The target is a GCN5-related N-acetyltransferase from Acetivibrio thermocellus. The site is a surface of strands bordered by loops and helices, and the binder is a nanobody, numbered sequentially along its chain. All structures and binding effects are computational estimates that have not been tested by experiment.

Target sequence: MDTLKIITDRLIITEFNVSMAEIVHENIGYVQAVPIGDEWEVGYHIASKYTGNGYATEAVKAFVPLIMKRLNIKRIWGICRGDNIASCRVLEKCSFSLKEKCFGDYKGQNQEIYKYVYEM

Starting nanobody: QVQLQESGGGLVQAGGSLRLSCAASGITISKYNLAWYRQTPGKQRERIAIIFYNGVTLYVDSVKGRFTISRDDAKNTMYLQMNSLIPEDTAVYYCNLSYPGMADGDEFWGRGTQVTVSS

A model of the two together, with the target as the first chain:
């Protein structure tokens, strides 16, 4: 049982299951791959006292290529509301490309959804 | 309309136990990550326990072994069992739901419940 461990300039990111990792340095947050049908999307959460320091970008940039190899997948999605500028920017900085803008039912509300993709 | 209602807080002596509940309405919790946060005056709110949509749990070091987070998706409710309480656990406790698939996506918050641990 070897746990995936990712070390960046400022973060230690350790796997706690096959699709999830925790940013364990000072308990900053987590990154995860979440199934959507037969494919996957990326998600993350950074504790409020650590936001604005680029930690989300740093964690997602390190996590995505490694988790895609672990899951044996060739692409992963990043899905956010179009008005969530911060999330859109994180995905763009992590080399995700905007593939689709659509209107859809998201969490019980019809709103504009941006679908980014990262392909290996 | 999403509402999160915490209950079970109150005054307890050091060494005692409390069980917090968070009942959700207007949303089905089964696909959400569920967390407990706490806040003391003058400090930022901190996440102390999380139970992910797949049942995996994580805790901050200060509560490991003493607190247990759980979810009951059929009752649309999550819980925090708090044992071996110490005065440093005194805080307002908040329940939180977050969608796991979006990068820094939408969250829902309860109004909070006070826990006071007397020495």
């Amino acid at each position: 049982m070897d746990t995936l461990k990712i070390i960046t300039d400022r973060l230690i990111i350790t796997e706690f299951n096959v699709s999830m990792a925790e940013i364990v340095h000072e308990n900053i947050g987590y990154v995860q791959a979440v199934p959507i049908g037969d494919e996957w999307e990326v998600g993350y959460h950074i504790a409020s006292k650590y936001t604005g320091n680029g930690y989300a970008t740093e964690a997602v940039k390190a996590f995505v290529p490694l988790i895609m190899k672990r899951l044996n997948i060739k692409r992963i999605w990043g899905i956010c509301r179009g008005d969530n500028i911060a999330s859109c920017r994180v995905l763009e900085k992590c080399s995700f490309s905007l593939k689709e803008k659509c209107f859809g039912d998201y969490k019980g509300q019809n709103q504009e959804i941006y679908k980014y993709v990262y392909e290996m | 309309q999403v509402q999160l209602q915490e209950s079970g807080g109150g005054l307890v002596q050091a060494g005692g136990s409390l069980r917090l509940s968070c009942a959700a309405s207007g949303i089905t919790i089964s696909k959400y990550n569920l967390a407990w946060y706490r806040q003391t005056p003058g400090k930022q709110r901190e996440r102390i326990a999380i139970i992910f949509y797949n049942g995996v749990t994580l805790y901050v070091d200060s509560v490991k072994g003493r607190f247990t987070i759980s979810r009951d998706d059929a009752k649309n409710t999550m819980y925090l069992q708090m044992n071996s309480l110490i005065p440093e656990d005194t805080a307002v406790y908040y329940c939180n739901l977050s969608y796991p698939g979006m990068a820094d996506g939408d969250e829902f918050w309860g109004r909070g419940t006070q826990v006071t641990v007397s020495s």

Each trial is compared with the parent, the best design up to that point. Changed residues always belong to the nanobody.

Trial 1 changes asparagine 33 to serine in CDR1 and aspartate 104 to threonine in CDR3. Asn33 hydrogen-bonds to target Tyr30, while Asp104 lies against target Tyr44 and pairs with its backbone. Predicted affinity decreases sharply. The variant cannot be placed reliably on the target, and either change could be responsible.

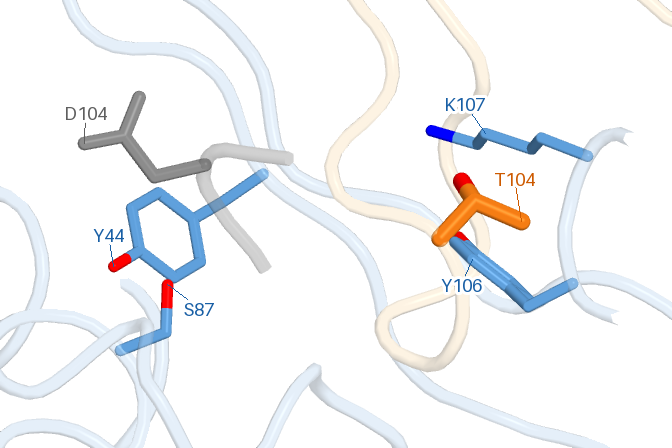
Aspartate 104 to threonine is overlaid on the parent's pose near target Tyr44 and Ser87, with the old side chain gray, the new one orange and target residues blue. The close-ups each come from a single predicted structure, whose polar contacts are dashed; the text follows the consensus of the predictions, so the two can differ.

Trial 2 changes glycine 101 to arginine and aspartate 104 to leucine, both in CDR3. Gly101 grazes target Val34, Glu41, Val42 and Gly43, and Asp104 adjoins target Tyr44. The variant is a poorer predicted binder, with an uncertain pose. Added bulk at either position may disturb the loop's fit.

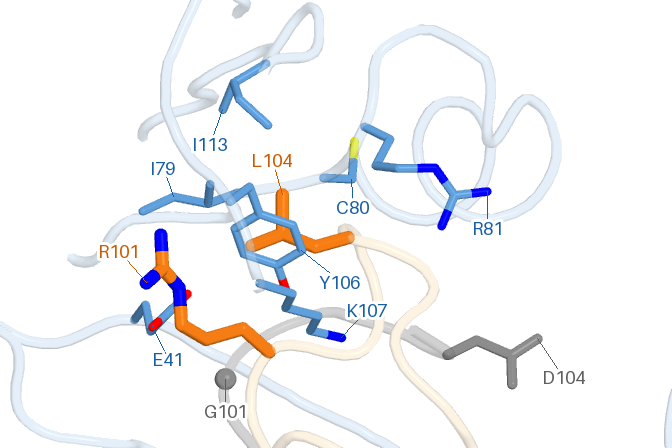
Glycine 101 to arginine and aspartate 104 to leucine are overlaid on the parent's pose near target Glu41, Arg81 and Tyr106.

Trial 3 changes only glycine 101 to aspartate, at the same light contact with the target strands. This is predicted to destabilize the complex, and no dependable pose emerges. The position may need glycine's small size or backbone flexibility, and an acid could also be repelled by target Glu41.

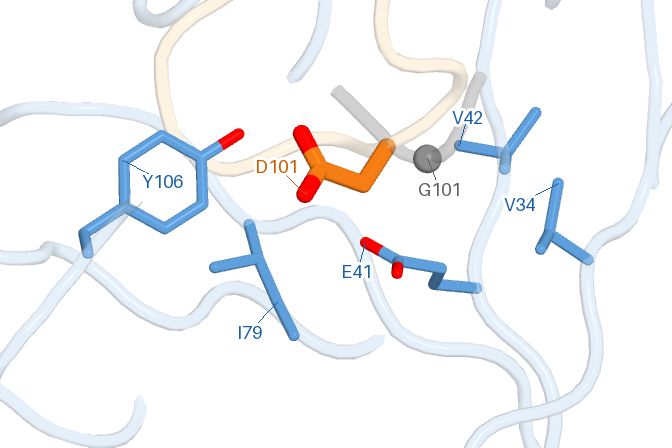
Glycine 101 to aspartate is overlaid on the parent's pose near target Val34, Glu41 and Val42.

Trial 4 changes valine 56 to proline in CDR2 and proline 100 to isoleucine in CDR3. Val56 touches target Phe16, while Pro100 touches target Val34 and makes a backbone hydrogen bond to target Gln32. Predicted affinity increases, and this variant becomes the parent. Both new residues keep those contacts. Nanobody Asn33 gains packing against target Tyr30 and a hydrogen bond to target Gln32, although framework Arg47 loses its bond to target Asn27. Altered loop geometry may seat the nanobody better, but neither change can be credited alone.

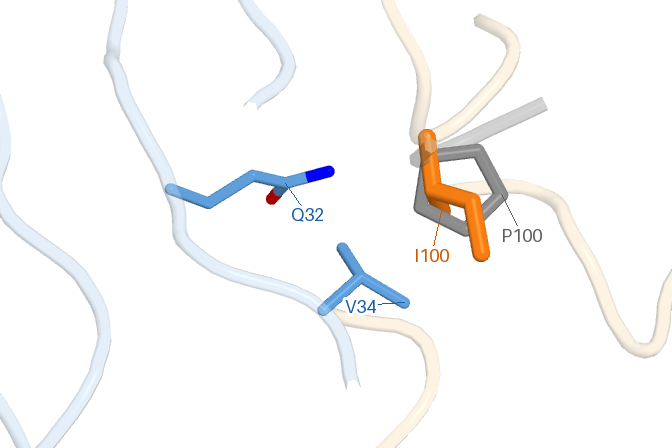
Proline 100 to isoleucine is shown with target Gln32 and Val34.

Trial 5 changes phenylalanine 52 to proline in CDR2, where the ring rests against target Phe16, Met20 and Tyr30. The result is a much poorer predicted binder whose placement is unresolved. Proline removes a broad hydrophobic surface and may also distort the backbone.

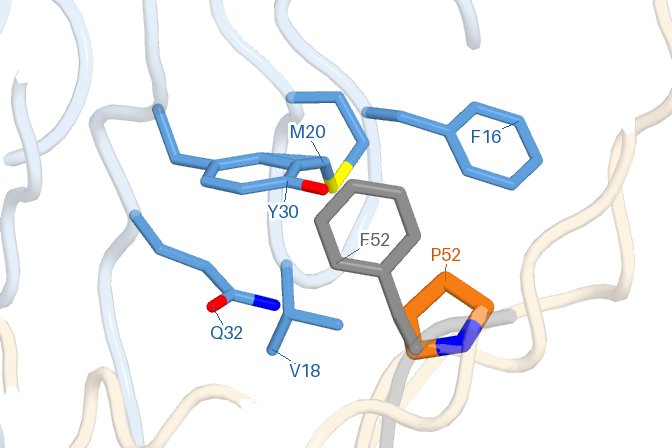
Phenylalanine 52 to proline is shown with target Phe16, Met20 and Tyr30.

Trial 6 changes tyrosine 32 to arginine in CDR1. The tyrosine hydrogen-bonds to target Lys107. The change is predicted to destabilize the complex strongly, and the pose becomes uncertain. Placing a positive charge beside a lysine is a plausible cause, as is losing the ring's support for the loop.

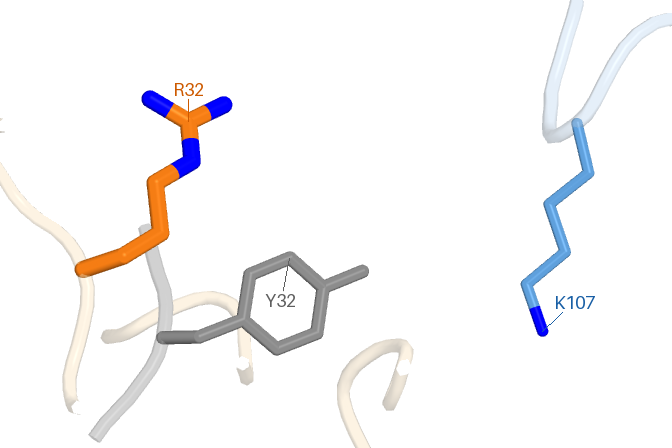
Tyrosine 32 to arginine is shown with target Lys107.

Trial 7 changes asparagine 33 to glutamine. Asn33 now hydrogen-bonds to target Tyr30 and Gln32 and also lies against the Tyr30 side chain. Predicted affinity decreases steeply, with no reliable binding arrangement. Glutamine offers the same amide one carbon farther out, which suggests that the exact reach matters.

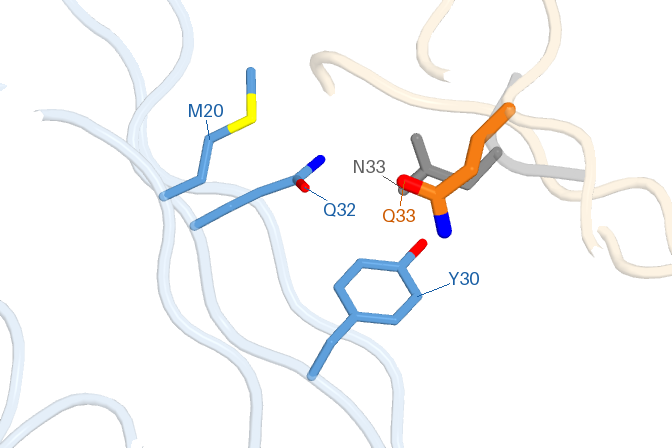
Asparagine 33 to glutamine is shown with target Met20, Tyr30 and Gln32.

Trial 8 changes methionine 102 to tyrosine in CDR3. In the current parent, Met102 contacts target Val42, Gly43, Tyr44, Val90 and Leu91, and its backbone bonds to target Ser87. The variant is a better predicted binder and is carried forward. Tyr102 lies elsewhere, against target Ile79 and Ile113, with a backbone hydrogen bond to target Glu41. Nanobody Ala103 now touches target Leu91 and pairs with the backbone of target Tyr44. This arrangement appears to outweigh some lost contacts with target Tyr30 and Tyr106.

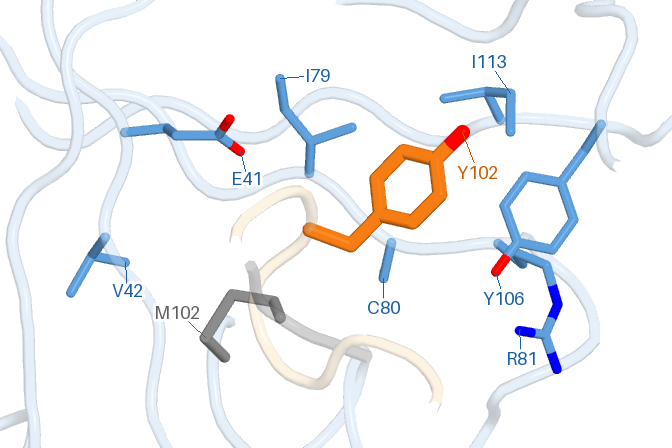
Methionine 102 to tyrosine is shown with target Glu41, Ile79 and Ile113.

Trial 9 changes alanine 103 to tyrosine and glutamate 107 to arginine, both in CDR3. Ala103 touches target Tyr44 and Leu91 and pairs with the backbones of target Tyr44 and Ile79, while Glu107 hydrogen-bonds to target His45. This is a far poorer predicted binder, and its pose is undetermined. The ring may crowd the backbone pairing, or the charge reversal may spoil the histidine contact.

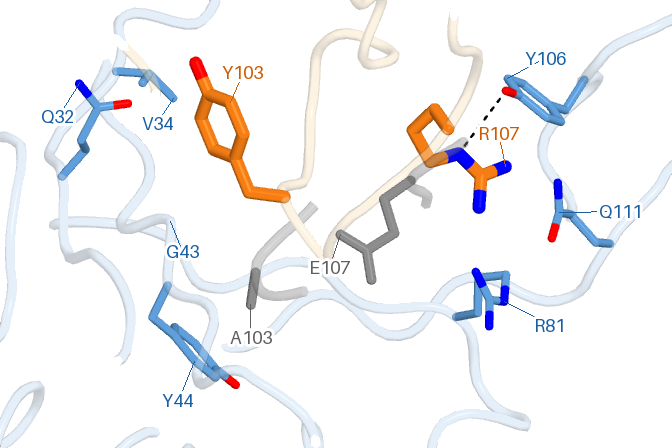
Alanine 103 to tyrosine and glutamate 107 to arginine are shown with target Gln32, Tyr44 and Tyr106.

Trial 10 changes serine 98 to valine and alanine 103 to valine in CDR3. Ser98 only brushes target Tyr30 and His45, while Ala103 sits by target Tyr44 and Leu91. The pair is predicted to stabilize the complex and is kept in the parent. Val98 meets target His45, and Val103 adds target Val42 while preserving both backbone pairings. Nanobody Asp104 gains a hydrogen bond to target Ser87, and nanobody Asn33 and Glu107 gain packing against target Tyr30 and His45, respectively. Modest hydrophobic additions probably fill spare room, though their separate contributions are unknown.

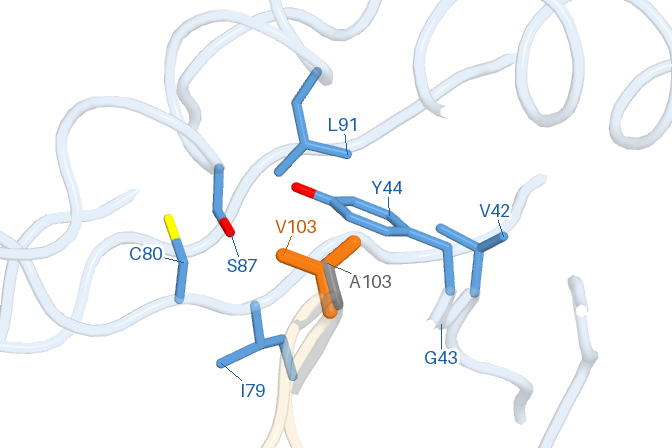
Alanine 103 to valine is shown with target Val42, Tyr44, Ile79 and Leu91.

Trial 11 changes isoleucine 50 to leucine in CDR2 and valine 103 to tyrosine. Ile50 touches target Tyr30, and Val103 fits among target Val42, Tyr44 and Leu91. Predicted affinity decreases greatly. Leu50 keeps its contact, but Tyr103, though reaching target Cys80, loses target Val42, Leu91 and the backbone pairing with Tyr44. Nanobody Asp104 also loses its contacts. An oversized ring is the likelier cause, although it is not tested alone.

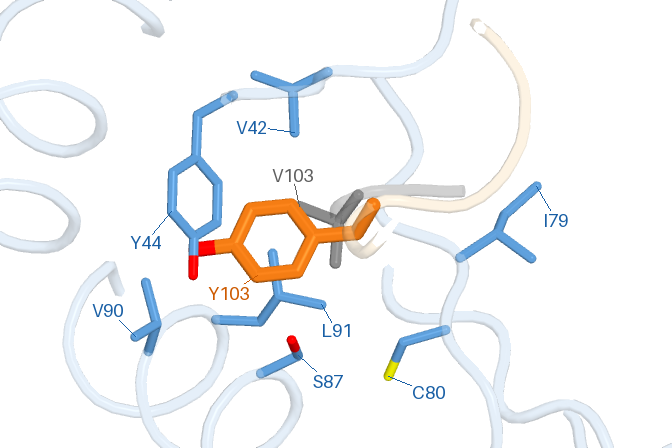
Valine 103 to tyrosine is shown with target Val42, Tyr44, Cys80 and Leu91.

Trial 12 changes phenylalanine 52 to leucine and asparagine 54 to proline in CDR2. Phe52 contacts target Phe16 and Tyr30, while Asn54 skims target Ser19 and Met20. The changes are predicted to destabilize the complex severely. Leu52 exchanges target Phe16 for Met20, and Pro54 lies against target Val34 and Pro35. Nanobody Tyr53 loses target Val34 and replaces nanobody Ile100 in bonding to target Gln32, suggesting an unfavorable shift of CDR2.

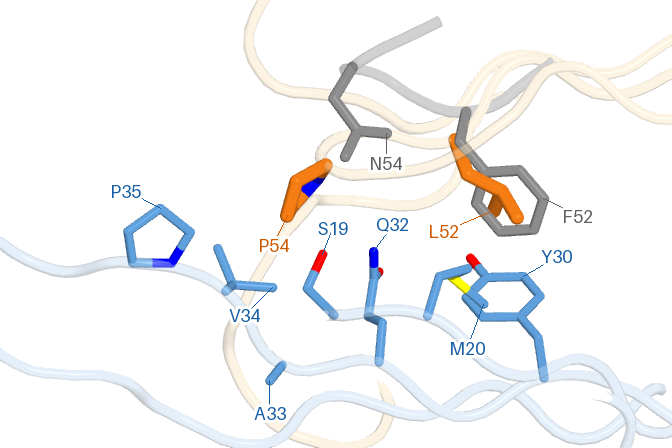
Phenylalanine 52 to leucine and asparagine 54 to proline are shown with target Met20, Tyr30, Val34 and Pro35.

Trial 13 combines asparagine 33 to glutamine with valine 103 to tyrosine. The old residues engage target Tyr30 and Gln32, and target Val42, Tyr44, Ile79 and Leu91, respectively. The variant is a much poorer predicted binder and has no well-defined pose. Glutamine alone did comparable harm in trial 7, so this says little more about tyrosine.

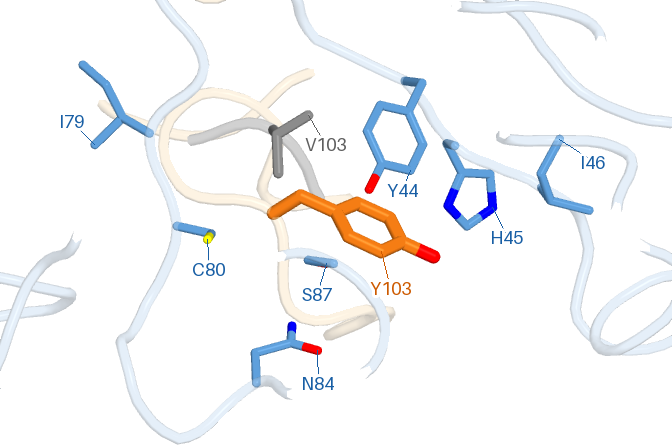
Valine 103 to tyrosine is shown with target Tyr44, Ile79 and Cys80.

Trial 14 changes tyrosine 53 to serine in CDR2 and tyrosine 102 to phenylalanine. Tyr53 touches target Val34, while Tyr102 contacts target Ile79, Cys80, Tyr106 and Ile113 and bonds through its backbone to target Glu41. Predicted affinity decreases. Ser53 makes no lasting contact. Phe102 keeps the packing and adds target Arg81, but hydrogen bonds to target Glu41, Gln32 and Ser87 disappear. Either the missing ring at 53 or the missing hydroxyl at 102 could be responsible.

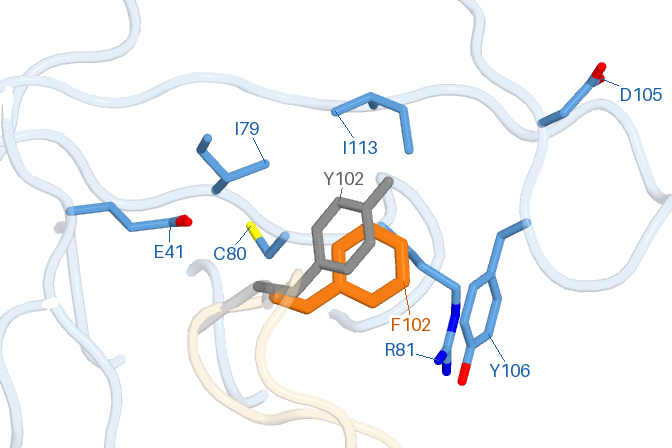
Tyrosine 102 to phenylalanine is shown with target Glu41, Ile79, Arg81 and Tyr106.

Trial 15 changes phenylalanine 52 to asparagine, replacing the ring that meets target Phe16 and Tyr30. This gives a poorer predicted binder. Asn52 touches target Phe16 and Met20 but not Tyr30. Nanobody Ile50 gains contact with target Phe16 as nanobody Pro56 loses it, and nanobody Asn33 loses its packing against target Tyr30. A small polar group probably cannot span the two aromatic residues.

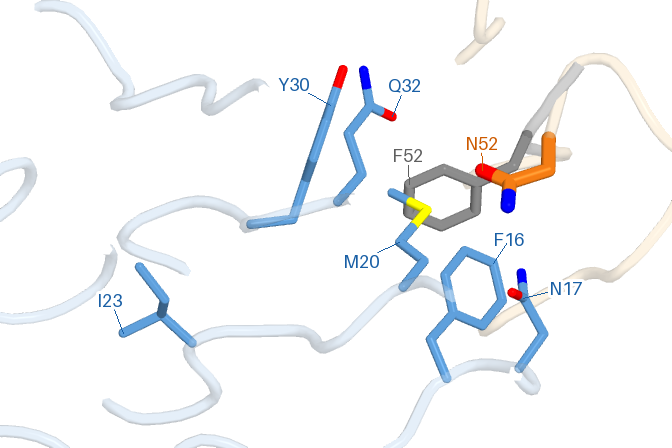
Phenylalanine 52 to asparagine is shown with target Phe16, Met20 and Tyr30.

Trial 16 changes asparagine 33 to methionine and tyrosine 102 to valine. Asn33 bonds to target Tyr30 and Gln32, and Tyr102 covers the patch around target Ile79 and Ile113. Predicted affinity decreases markedly, and the nanobody's position is uncertain. Methionine lacks the amide and valine lacks the ring's reach, so both may contribute.

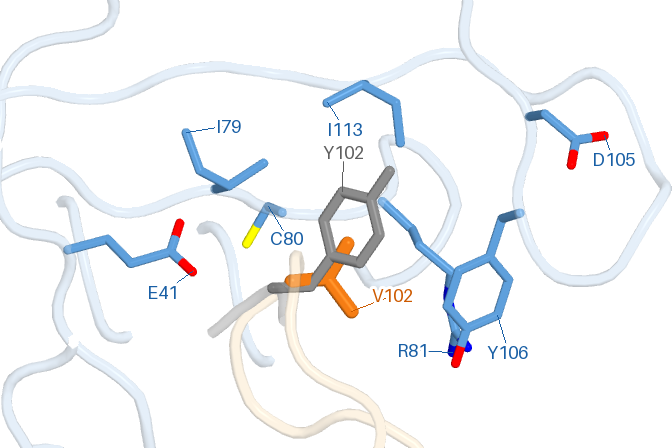
Tyrosine 102 to valine is shown with target Ile79, Tyr106 and Ile113.

Trial 17 changes leucine 58 to serine in CDR2 and valine 103 to isoleucine. Leu58 touches target Phe16, and Val103 touches target Val42, Tyr44 and Leu91. Predicted affinity is essentially unchanged, and the parent is retained. Ser58 keeps its contact and hydrogen-bonds to target Glu22, while Ile103 preserves the backbone pairings and adds target Gly43 and Cys80. The extra contacts bring no clear benefit: both changes may be tolerated, or they may offset each other.

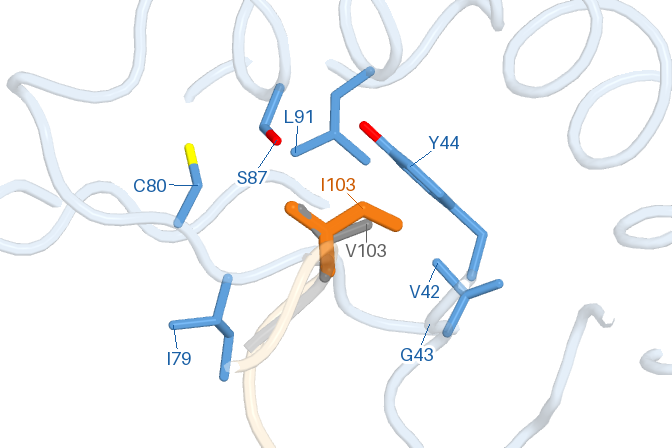
Valine 103 to isoleucine is shown with target Val42, Gly43, Tyr44, Cys80 and Leu91.

Trial 18 changes phenylalanine 52 to leucine and tyrosine 102 to asparagine. The old rings contact target Phe16 and Tyr30, and target Ile79, Cys80, Tyr106 and Ile113, respectively. The pair is predicted to destabilize the complex substantially. Leu52 exchanges target Tyr30 for Met20, Asn102 no longer reaches target Ile113, and nanobody Ile100 loses its bond to target Gln32. The smaller side chains probably leave both patches less well covered.

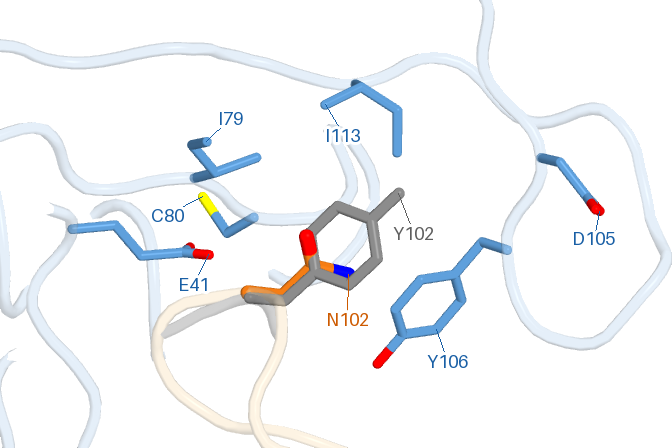
Tyrosine 102 to asparagine is shown with target Glu41, Ile79, Tyr106 and Ile113.

Trial 19 changes valine 103 to methionine and aspartate 104 to isoleucine. Val103 pairs with the backbones of target Tyr44 and Ile79, while Asp104 touches target Tyr44 and hydrogen-bonds to target Ser87. The result is a far poorer predicted binder with no trustworthy pose. Methionine may be too long, and isoleucine has no polar side chain to offer the serine.

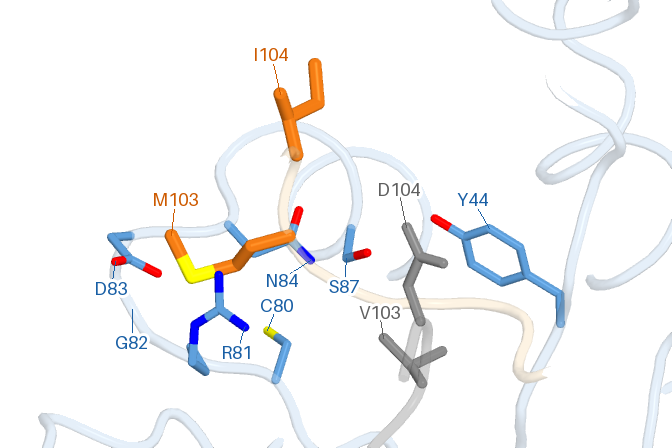
Valine 103 to methionine and aspartate 104 to isoleucine are overlaid on the parent's pose near target Tyr44, Cys80 and Ser87.

The best design overall comes from trial 10 and carries valine 56 to proline, serine 98 to valine, proline 100 to isoleucine, methionine 102 to tyrosine and alanine 103 to valine. It is a far better predicted binder than the start, although its modelled interface is only moderately certain.

Final nanobody: QVQLQESGGGLVQAGGSLRLSCAASGITISKYNLAWYRQTPGKQRERIAIIFYNGPTLYVDSVKGRFTISRDDAKNTMYLQMNSLIPEDTAVYYCNLVYIGYVDGDEFWGRGTQVTVSS

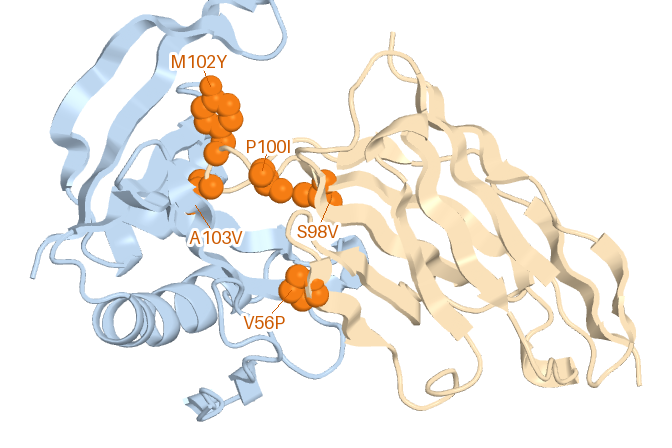
The final complex is shown with the target pale blue, the nanobody pale orange and the side chains that differ from the start as orange spheres.

The predictions favor a CDR3 that fits closely against the target's strands: glycine at 101, tyrosine at 102 against target Ile79 and Ile113, and valine or perhaps isoleucine at 103, whose backbone pairs with target Tyr44 and Ile79. In the best model, nanobody Asp104 bonds to target Ser87, and nanobody Val98 and Glu107 meet target His45. Around target Phe16, Tyr30 and Gln32, the predictions favor phenylalanine at nanobody position 52 and the short amide of asparagine at 33. Nanobody Pro56 and Ile100 are supported only as a pair.

Single changes argue against arginine at 32, glutamine at 33, proline or asparagine at 52, and aspartate at 101. Small residues at 102, tyrosine or methionine at 103, and replacements for Asp104 also appear disfavored, though these are seen only alongside other changes.